User: The target is a bacterial metal-sulfur cluster assembly factor.

Target sequence: MNQNKLQKANPMNEAEVREVLKTVVDPEIGINIVDLGLIYKIETQPDSIRVELTMTSPTCPLHQVIITQMEQILRQNFPDAKNIDSQLVWYPPWSPDMMSDEAKSRLGWGL

Starting antibody Fv: VH: EVKLVESGGGLGQPGGSLRLSCATSGFKLIYKAMNWARQPPGKALEWLGFIRPALLGFTTEYSASVKGRFTISRDNSQGILYLQMNTLRAEDSATYYCARMPGGPDDYWGQGTSVTVSS VL: DVLMTQTPLSLPVSLGDQASISCRFSQSLLNSEGNDFLEWYLQKSGQSPKLLIYKGSNRLSGVPDRFSGSGSGTDFTLKISRVEAEDLGVYYCFQSKKLPYTFGGGTKLEIK

A model of the two together, with the target as the first chain:
């Protein structure tokens, strides 16, 4: 079945949640949090979404902004989610190798 | 508004040194990879090297033509990118550009500064 | 190192002609995510280069739709459907897949 209303009728599965999270951009680096490799885990249940994410540094002051934006976009795109839980995790520590090839190329990393 | 302005070009002597500056504004330099390129009169553009952003440790890469002779550095507090050119050669005569690239919509180039290495 | 050939070096045209410029590479510029790391630039006389096309086929905002990029992997083409006076200058392809990054040798688009 094809979806005709992406914003209102998005299925609640990991792939669709990940796609929506690509709209959340680090405001200083200018690269979305999925391409930066910040999303460690996405779990979905019939009425809930749980996201484990990290930051590039434990002292990053932008994590609050990013988490707020992430939760807002998830609520907008998945109205059937009664619970949206964001968990900031620090293990494994983030490294540049976790970035997508697109992000690595834009930042000149290790290719 | 993003702005890149190169300066410090001029006349150099073979075996000598020059330091070029690229004044940046309209963005935070520490978050962007920054490049130098050059163009000898009447010849093709040549990529010279880049410096990675803070997230990637400010590490540098160079083309073979300048590796070991040129050094890219930055002053993040003043927002200035540098190219230190040592052991100058006649073939280093060119217009030198600083650039924020490759970035697609984020791509931006300065207007260039001319370097002439005589004799 | 990635070897490349940009052709032709000189492309004389009349206004309104179609123009076609080719870049070929010894290695694929396609990454594992399906993106080609190939840009096209135009440099007009006395100016710095200006980006036209990124990732092989994506036109930068403000670039006229008479410019189109095509190809993938090792072979890329820039086409101008109807050349206008403002299109004259030197075109460069640029690869950013593998260090060292490299420009093509350039194609001078000029009036015959």
């Amino acid at each position: 079945m094809n979806q005709n209303k992406l914003q209102k009728a998005n299925p609640m599965n990991e792939a669709e949640v990940r796609e929506v999270l690509k709209t959340v951009v680090d405001p200083e680096i200018g690269i979305n949090i999925v391409d930066l490799g910040l999303i460690y885990k996405i779990e979905t249940q019939p009425d809930s979404i749980r996201v484990e994410l990290t930051m590039t540094s434990p002292t990053c002051p932008l994590h609050q902004v990013i988490i707020t934006q992430m939760e807002q976009i998830l609520r907008q795109n998945f109205p059937d989610a009664k619970n949206i839980d964001s968990q900031l995790v620090w293990y494994p520590p983030w490294s540049p190798d976790m970035m997508s090839d697109e992000a690595k190329s834009r930042l000149g990393w290790g290719l | 508004e993003v702005k890149l302005v190169e300066s410090g070009g001029g006349l150099g002597q073979p075996g000598g040194s020059l330091r070029l500056s690229c004044a940046t504004s309209g963005f935070k330099l520490i978050y962007k990879a920054m490049n130098w390129a050059r163009q000898p009169p009447g010849k093709a553009l040549e990529w010279l090297g880049f410096i990675r952003p803070a997230l990637l440790g400010f590490t540098t890469e160079y083309s073979a033509s300048v590796k070991g002779r040129f050094t890219i550095s930055r002053d993040n507090s003043q927002g200035i990118l540098y190219l230190q050119m040592n052991t100058l050669r006649a073939e280093d005569s060119a217009t030198y550009y600083c650039a924020r690239m490759p970035g697609g919509p984020d791509d931006y180039w300065g207007q260039g500064t001319s370097v002439t290495v005589s004799s | 190192d990635v070897l490349m050939t940009q052709t032709p070096l000189s492309l004389p045209v009349s206004l309104g002609d179609q123009a076609s410029i080719s870049c070929r590479f010894s290695q694929s510029l396609l990454n594992s995510e399906g993106n080609d790391f190939l840009e096209w630039y135009l440099q007009k006389s006395g100016q710095s280069p200006k980006l036209l096309i990124y990732k092989g086929s994506n036109r930068l905002s403000g670039v006229p739709d008479r410019f189109s990029g095509s190809g993938s992997g090792t072979d890329f083409t820039l086409k101008i459907s109807r050349v206008e006076a403002e299109d004259l200058g030197v075109y460069y392809c640029f690869q950013s897949k593998k260090l060292p990054y490299t420009f093509g040798g350039g194609t001078k688009l000029e009036i015959k």

Advisor: All structures and outcomes here are computed predictions, and real binding may differ.

User: Numbering sequentially along the heavy chain (HC) and light chain (LC), what does HC Tyr31His/LC Asn31Leu do?

Advisor: It is predicted to strengthen binding, and this design becomes the parent. In CDR-H1, HC Tyr31 rests against target Glu28 and Ile29; histidine gives up Ile29 but hydrogen-bonds to Glu28. In CDR-L1, LC residue 31 shifts from target Asp101 to Glu102, while LC Asn35 loses its hydrogen bond to Glu102. The new histidine bond may help, but either mutation could be responsible.

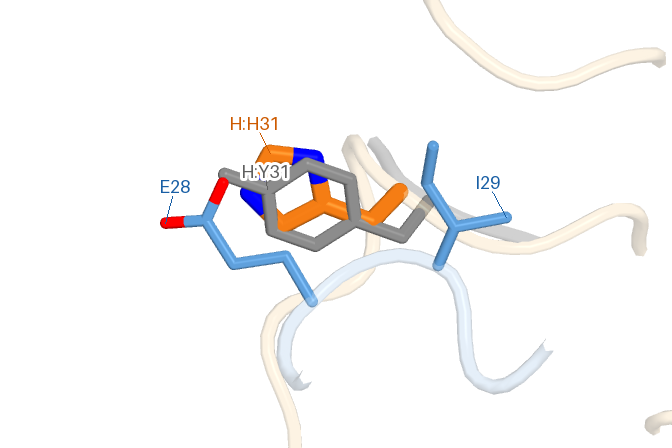
HC Tyr31His beside target Glu28 and Ile29, with the old side chain gray, the new one orange and target residues blue. These views use one predicted model apiece and draw its polar contacts as dashes; the text goes by what most predictions agree on, which may be fewer bonds.

User: What about HC Leu56Tyr/LC Lys55Arg?

Advisor: Predicted affinity falls sharply, and the parent stays. In the parent, HC Leu56 of CDR-H2 nestles against target Pro96, Leu107 and Trp109, and LC Lys55 of CDR-L2 forms a salt bridge with target Glu102. The variant cannot be placed reliably, so its contacts are unknown. Arginine keeps the charge, which makes crowding by tyrosine a plausible but unproven cause.

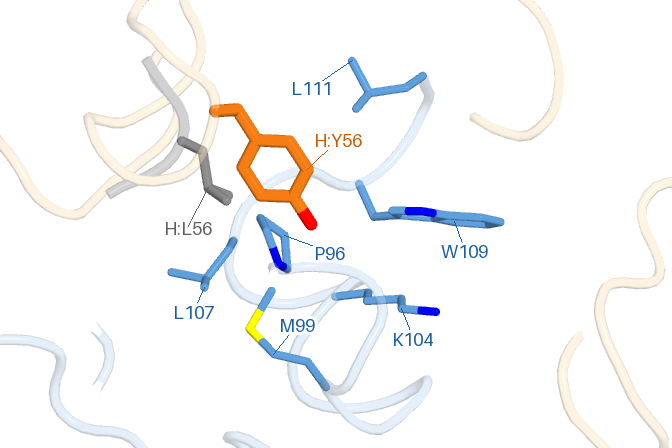
HC Leu56Tyr with target residues including Pro96, Leu107 and Trp109.

User: And HC Arg52Pro/HC Gly103Phe?

Advisor: This pair is predicted to weaken binding greatly and is dropped. HC Arg52, in CDR-H2, hydrogen-bonds to the backbone of target Gly108, which proline cannot do. HC Gly103, in CDR-H3, only grazes target Arg106, and phenylalanine adds bulk while restricting the loop. With no dependable structure for the variant, both explanations remain inferences.

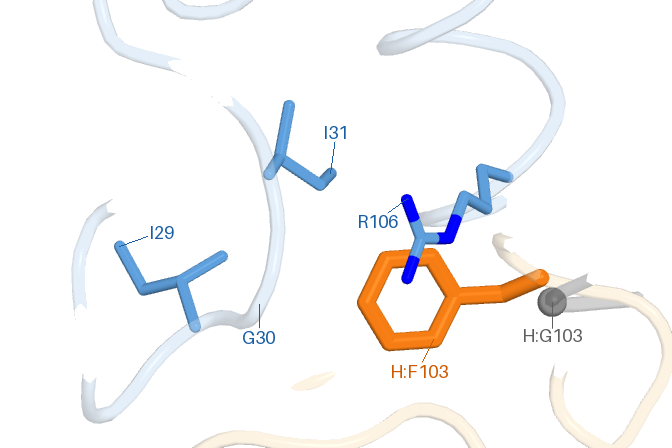
HC Gly103Phe overlaid on the parent's pose, near target Ile29, Gly30, Ile31 and Arg106.

User: How does HC Ala33Leu/HC Pro102Asp fare?

Advisor: Predicted affinity rises, making this the new parent. In CDR-H1, HC Leu33 keeps alanine's contact with target Leu107 and offers more hydrophobic surface. In CDR-H3, HC Pro102 only brushes target Ser105 and Arg106, whereas aspartate settles against the oppositely charged Arg106. HC Asp106 loses its salt bridge to that arginine, but HC Leu55 reaches target Ile29 and LC Asn35 regains its bond to Glu102. Both mutations make chemical sense, though their shares cannot be separated.

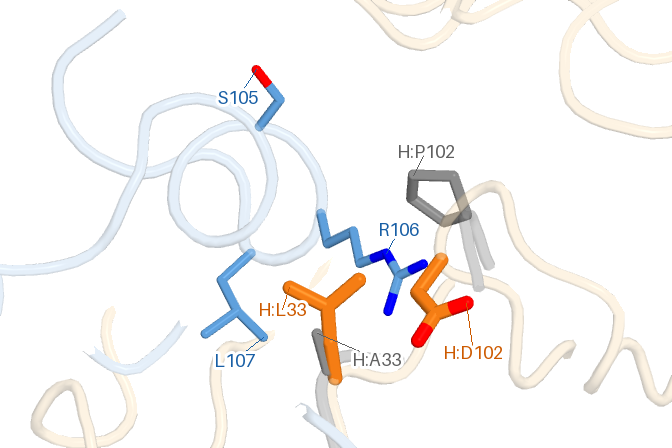
HC Ala33Leu and HC Pro102Asp beside target Ser105, Arg106 and Leu107.

User: What happens with HC Asp102His/LC Leu31Phe/LC Lys55Leu?

Advisor: A large drop in affinity is predicted, so the parent is kept. The variant has no trustworthy binding mode. It removes the acid beside target Arg106 and the lysine paired with target Glu102, and enlarges the LC residue touching Asp101 and Glu102. Losing charge complementarity in two places may explain the fall.

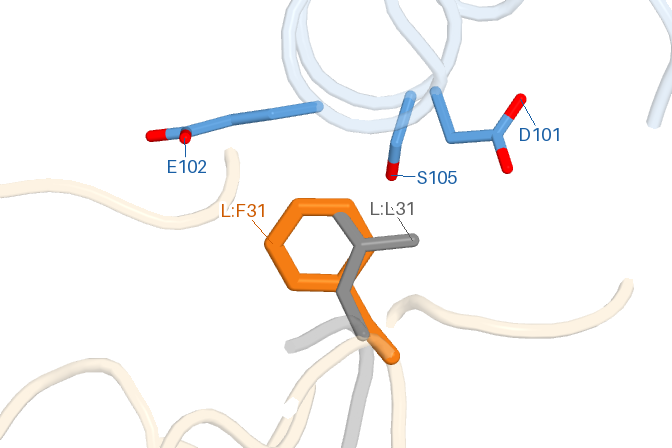
LC Leu31Phe near target Asp101, Glu102 and Ser105.

User: And HC Asp102Leu/LC Leu31Phe?

Advisor: These are predicted to diminish binding and are set aside. LC Phe31 touches target Asp101 and Glu102 just as leucine does, but HC Leu102 only skims Ser105 and Arg106. LC Asn35 also loses its bond to Glu102, and LC Phe37 its contact with Arg106. The loosening around the arginine suggests that the aspartate matters, without clearing the phenylalanine.

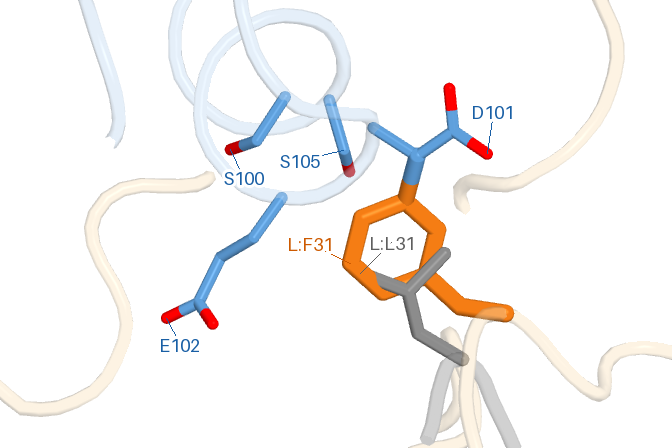
LC Leu31Phe beside target Ser100, Asp101, Glu102 and Ser105.

User: What does HC Leu55Glu/LC Leu99Pro do?

Advisor: Predicted binding is essentially unchanged, and the parent stands. In CDR-H2, HC Glu55 keeps leucine's contacts with target Ile29 and Trp94 but loses Thr56. In CDR-L3, LC residue 99 trades a faint touch on target Gly108 for contact with Gly110. HC Lys28 and HC His31 gain contacts with target Glu28 and Ile29, respectively. Either both positions are tolerant, or gains and losses cancel.

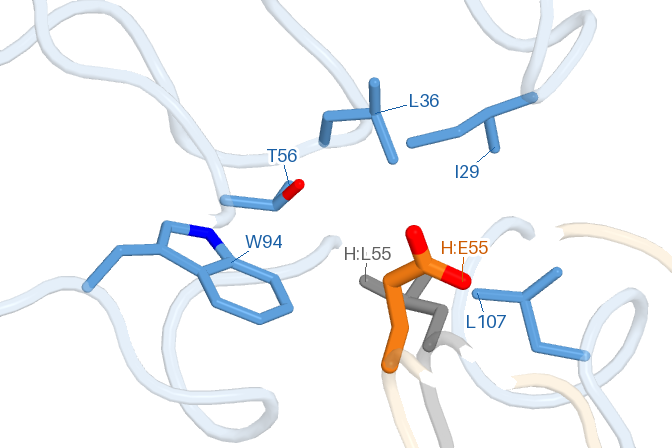
HC Leu55Glu with target residues including Ile29, Thr56 and Trp94.

User: How about HC Leu33Trp/HC Leu56Ala/LC Ser96Gly?

Advisor: Together they are predicted to weaken binding severely, and none is kept. The variant's placement is too uncertain to read contacts from. Tryptophan may crowd target Leu107, while alanine is probably too short to cover Pro96, Leu107 and Trp109. LC Ser96, in CDR-L3, has only a glancing contact with target Ser105 to lose, though glycine could loosen its loop.

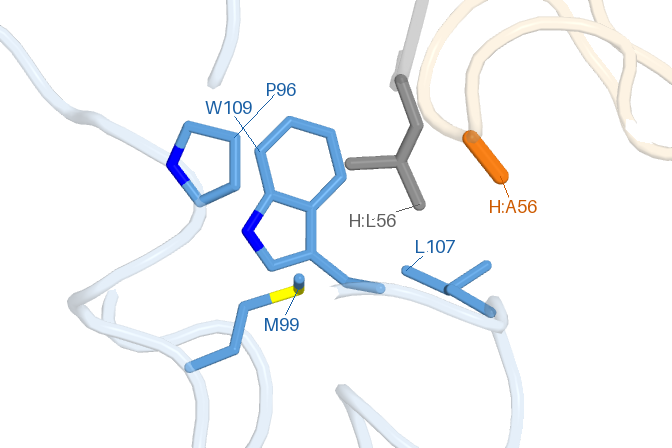
HC Leu56Ala facing target Pro96, Met99, Leu107 and Trp109.

User: What comes of HC His31Phe/HC Ala54Lys/HC Pro105Gly?

Advisor: This set is predicted to boost binding and becomes the parent. HC Phe31 still lies against target Glu28 but loses the hydrogen bond, so that bond appears dispensable. HC positions 54, in CDR-H2, and 105, in CDR-H3, make no lasting target contact before or after. LC Lys55 fits more closely against target Glu102. The contacts do not really explain the gain; altered loop shape is one possibility.

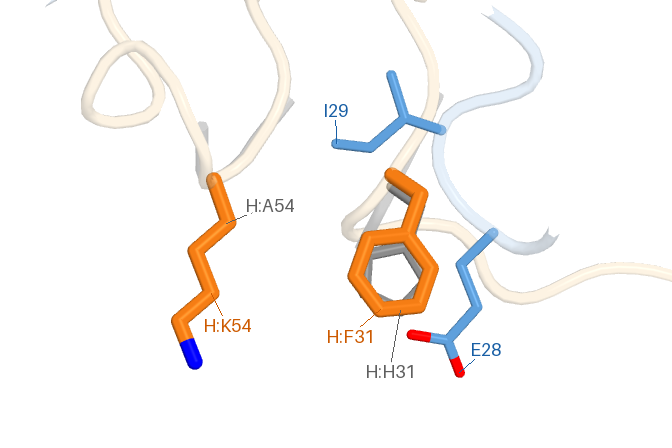
HC His31Phe and HC Ala54Lys, shown with target Glu28 and Ile29.

User: And HC Leu33Val/HC Leu56Lys?

Advisor: Predicted affinity falls, so the parent remains. HC Leu33 now touches target Leu107 and Gly108, but the shorter valine reaches only Leu107. HC Lys56 retains Trp109 while losing Pro96 and Leu107, consistent with a charge suiting this hydrophobic patch poorly. HC Leu55 also leaves target Thr56, and LC Glu33 loses its Ser100 contact and its backbone bond to Asp101. Added contacts at target Glu28 and Ile29 apparently do not compensate.

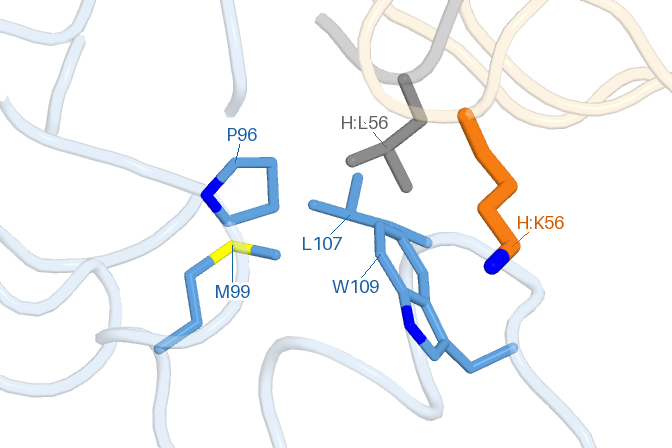
HC Leu56Lys near target Pro96, Met99, Leu107 and Trp109.

User: What about HC Arg52Gln/LC Leu31Glu/LC Asn35Ala?

Advisor: Predicted affinity drops steeply, and the variant is discarded. No credible complex emerges, but each mutation carries a risk. Glutamine may not reach the backbone of target Gly108 as arginine does. LC Glu31 brings a negative charge beside target Asp101 and Glu102, and LC Ala35 cannot keep asparagine's side-chain bond to Glu102.

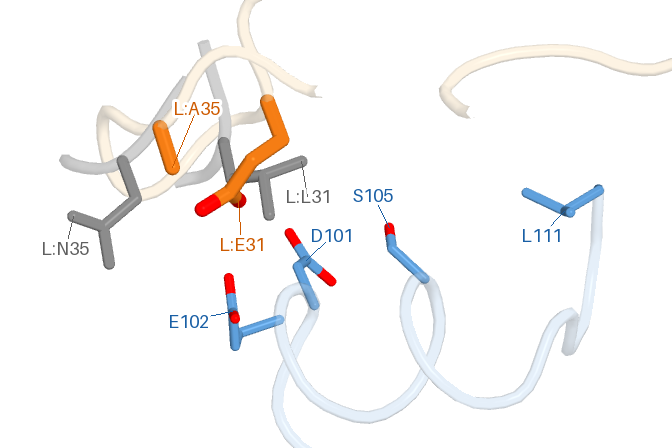
LC Leu31Glu and LC Asn35Ala with target Asp101, Glu102, Ser105 and Leu111.

User: How does HC Asp102Val/LC Glu33Tyr do?

Advisor: It is predicted to diminish binding greatly, leaving the parent in place. In this parent, HC Asp102 forms a salt bridge with target Arg106; valine merely brushes Ser105. LC Glu33, in CDR-L1, touches target Ser100 and hydrogen-bonds to the backbone of Asp101 and Glu102, despite the like charge nearby. Tyrosine makes no stable contact. HC Lys32 also loses its backbone bond to target Ile29, and other contacts with Gly108 and Glu102 fade. Losing two polar anchors probably unsettles the wider interface.

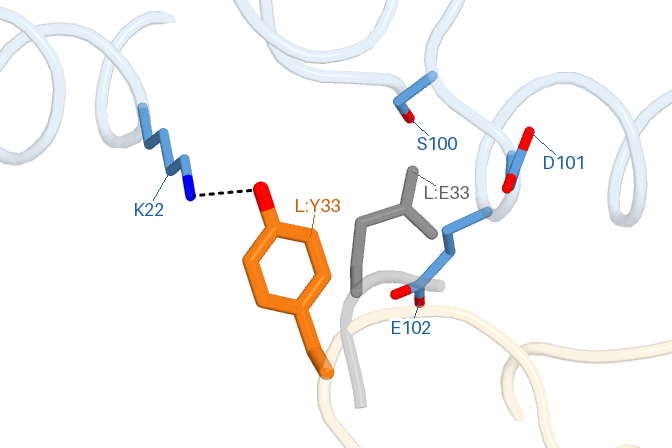
LC Glu33Tyr with target Lys22, Ser100, Asp101 and Glu102.

User: And HC Asp102His/LC Phe37Leu?

Advisor: The pair is predicted to weaken binding and is not carried forward. Histidine loses the salt bridge and scarcely meets target Arg106. In CDR-L1, LC Phe37 spans target Glu102, Ser105 and Arg106, whereas leucine just grazes Ser105. HC Leu33, LC Lys55 and LC Lys97 also lose packing against target Gly108, Glu102 and Leu111, respectively. Both mutations plausibly loosen the hold on this helix.

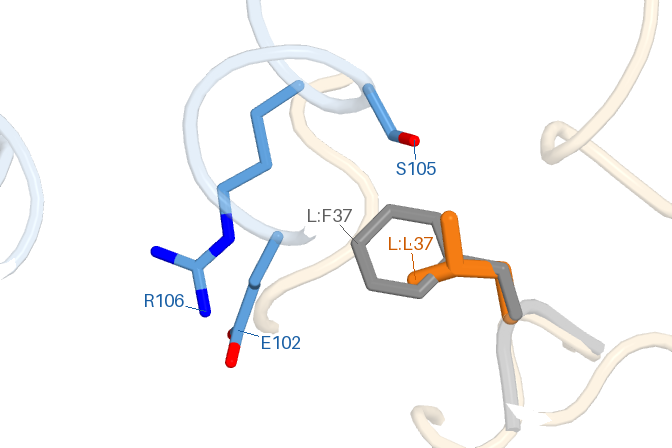
LC Phe37Leu beside target Glu102, Ser105 and Arg106.

User: What does HC Phe31Leu/HC Leu33Ile do?

Advisor: Predicted affinity falls, and the parent is retained. HC Leu31 still touches target Glu28. HC Ile33, like valine, keeps Leu107 but misses Gly108, and HC Lys32 loses its backbone bond to target Ile29. Branching near the backbone may suit HC position 33 poorly, though losing the aromatic ring could also contribute.

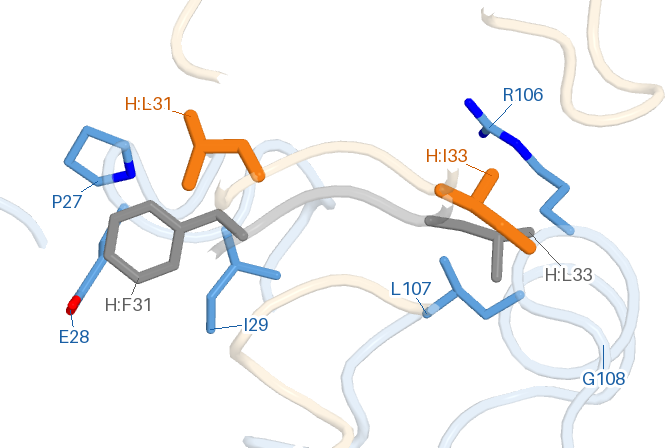
HC Leu33Ile and HC Phe31Leu with target residues including Glu28, Ile29, Leu107 and Gly108.

User: Which design is best overall?

Advisor: The parent from step 9, which carries HC Tyr31Phe/HC Ala33Leu/HC Ala54Lys/HC Pro102Asp/HC Pro105Gly/LC Asn31Leu. It is predicted to bind far more strongly than the start, with moderate confidence in the interface.

Its sequence: VH: EVKLVESGGGLGQPGGSLRLSCATSGFKLIFKLMNWARQPPGKALEWLGFIRPKLLGFTTEYSASVKGRFTISRDNSQGILYLQMNTLRAEDSATYYCARMDGGGDDYWGQGTSVTVSS VL: DVLMTQTPLSLPVSLGDQASISCRFSQSLLLSEGNDFLEWYLQKSGQSPKLLIYKGSNRLSGVPDRFSGSGSGTDFTLKISRVEAEDLGVYYCFQSKKLPYTFGGGTKLEIK

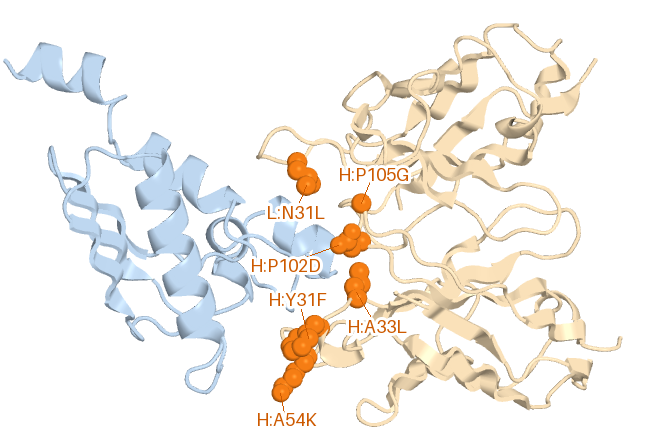
The whole final complex, with the target pale blue, the binder pale orange and side chains that differ from the start as orange spheres.

User: What does this target want from a binder?

Advisor: Every step combines mutations, so individual preferences are inferred. The predictions favor leucines at HC 33 and HC 56 against the hydrophobic surface around target Leu107, with HC Arg52 bonding to the Gly108 backbone. Along the target helix, they favor an acid at HC 102 for Arg106, an aromatic ring at LC 37, and LC Lys55 and LC Asn35 for Glu102. LC Glu33 holds the backbone at the helix's start, with LC Leu31 alongside. At the target's Glu28 and Ile29 loop, they favor HC Lys28, HC Phe31 and HC Lys32.

The predictions argue against bulkier, shorter or positively charged replacements for HC Leu56, and against tryptophan, valine or isoleucine at HC 33. They also disfavor adding an acid at LC 31 and giving up the salt bridges or backbone hydrogen bonds.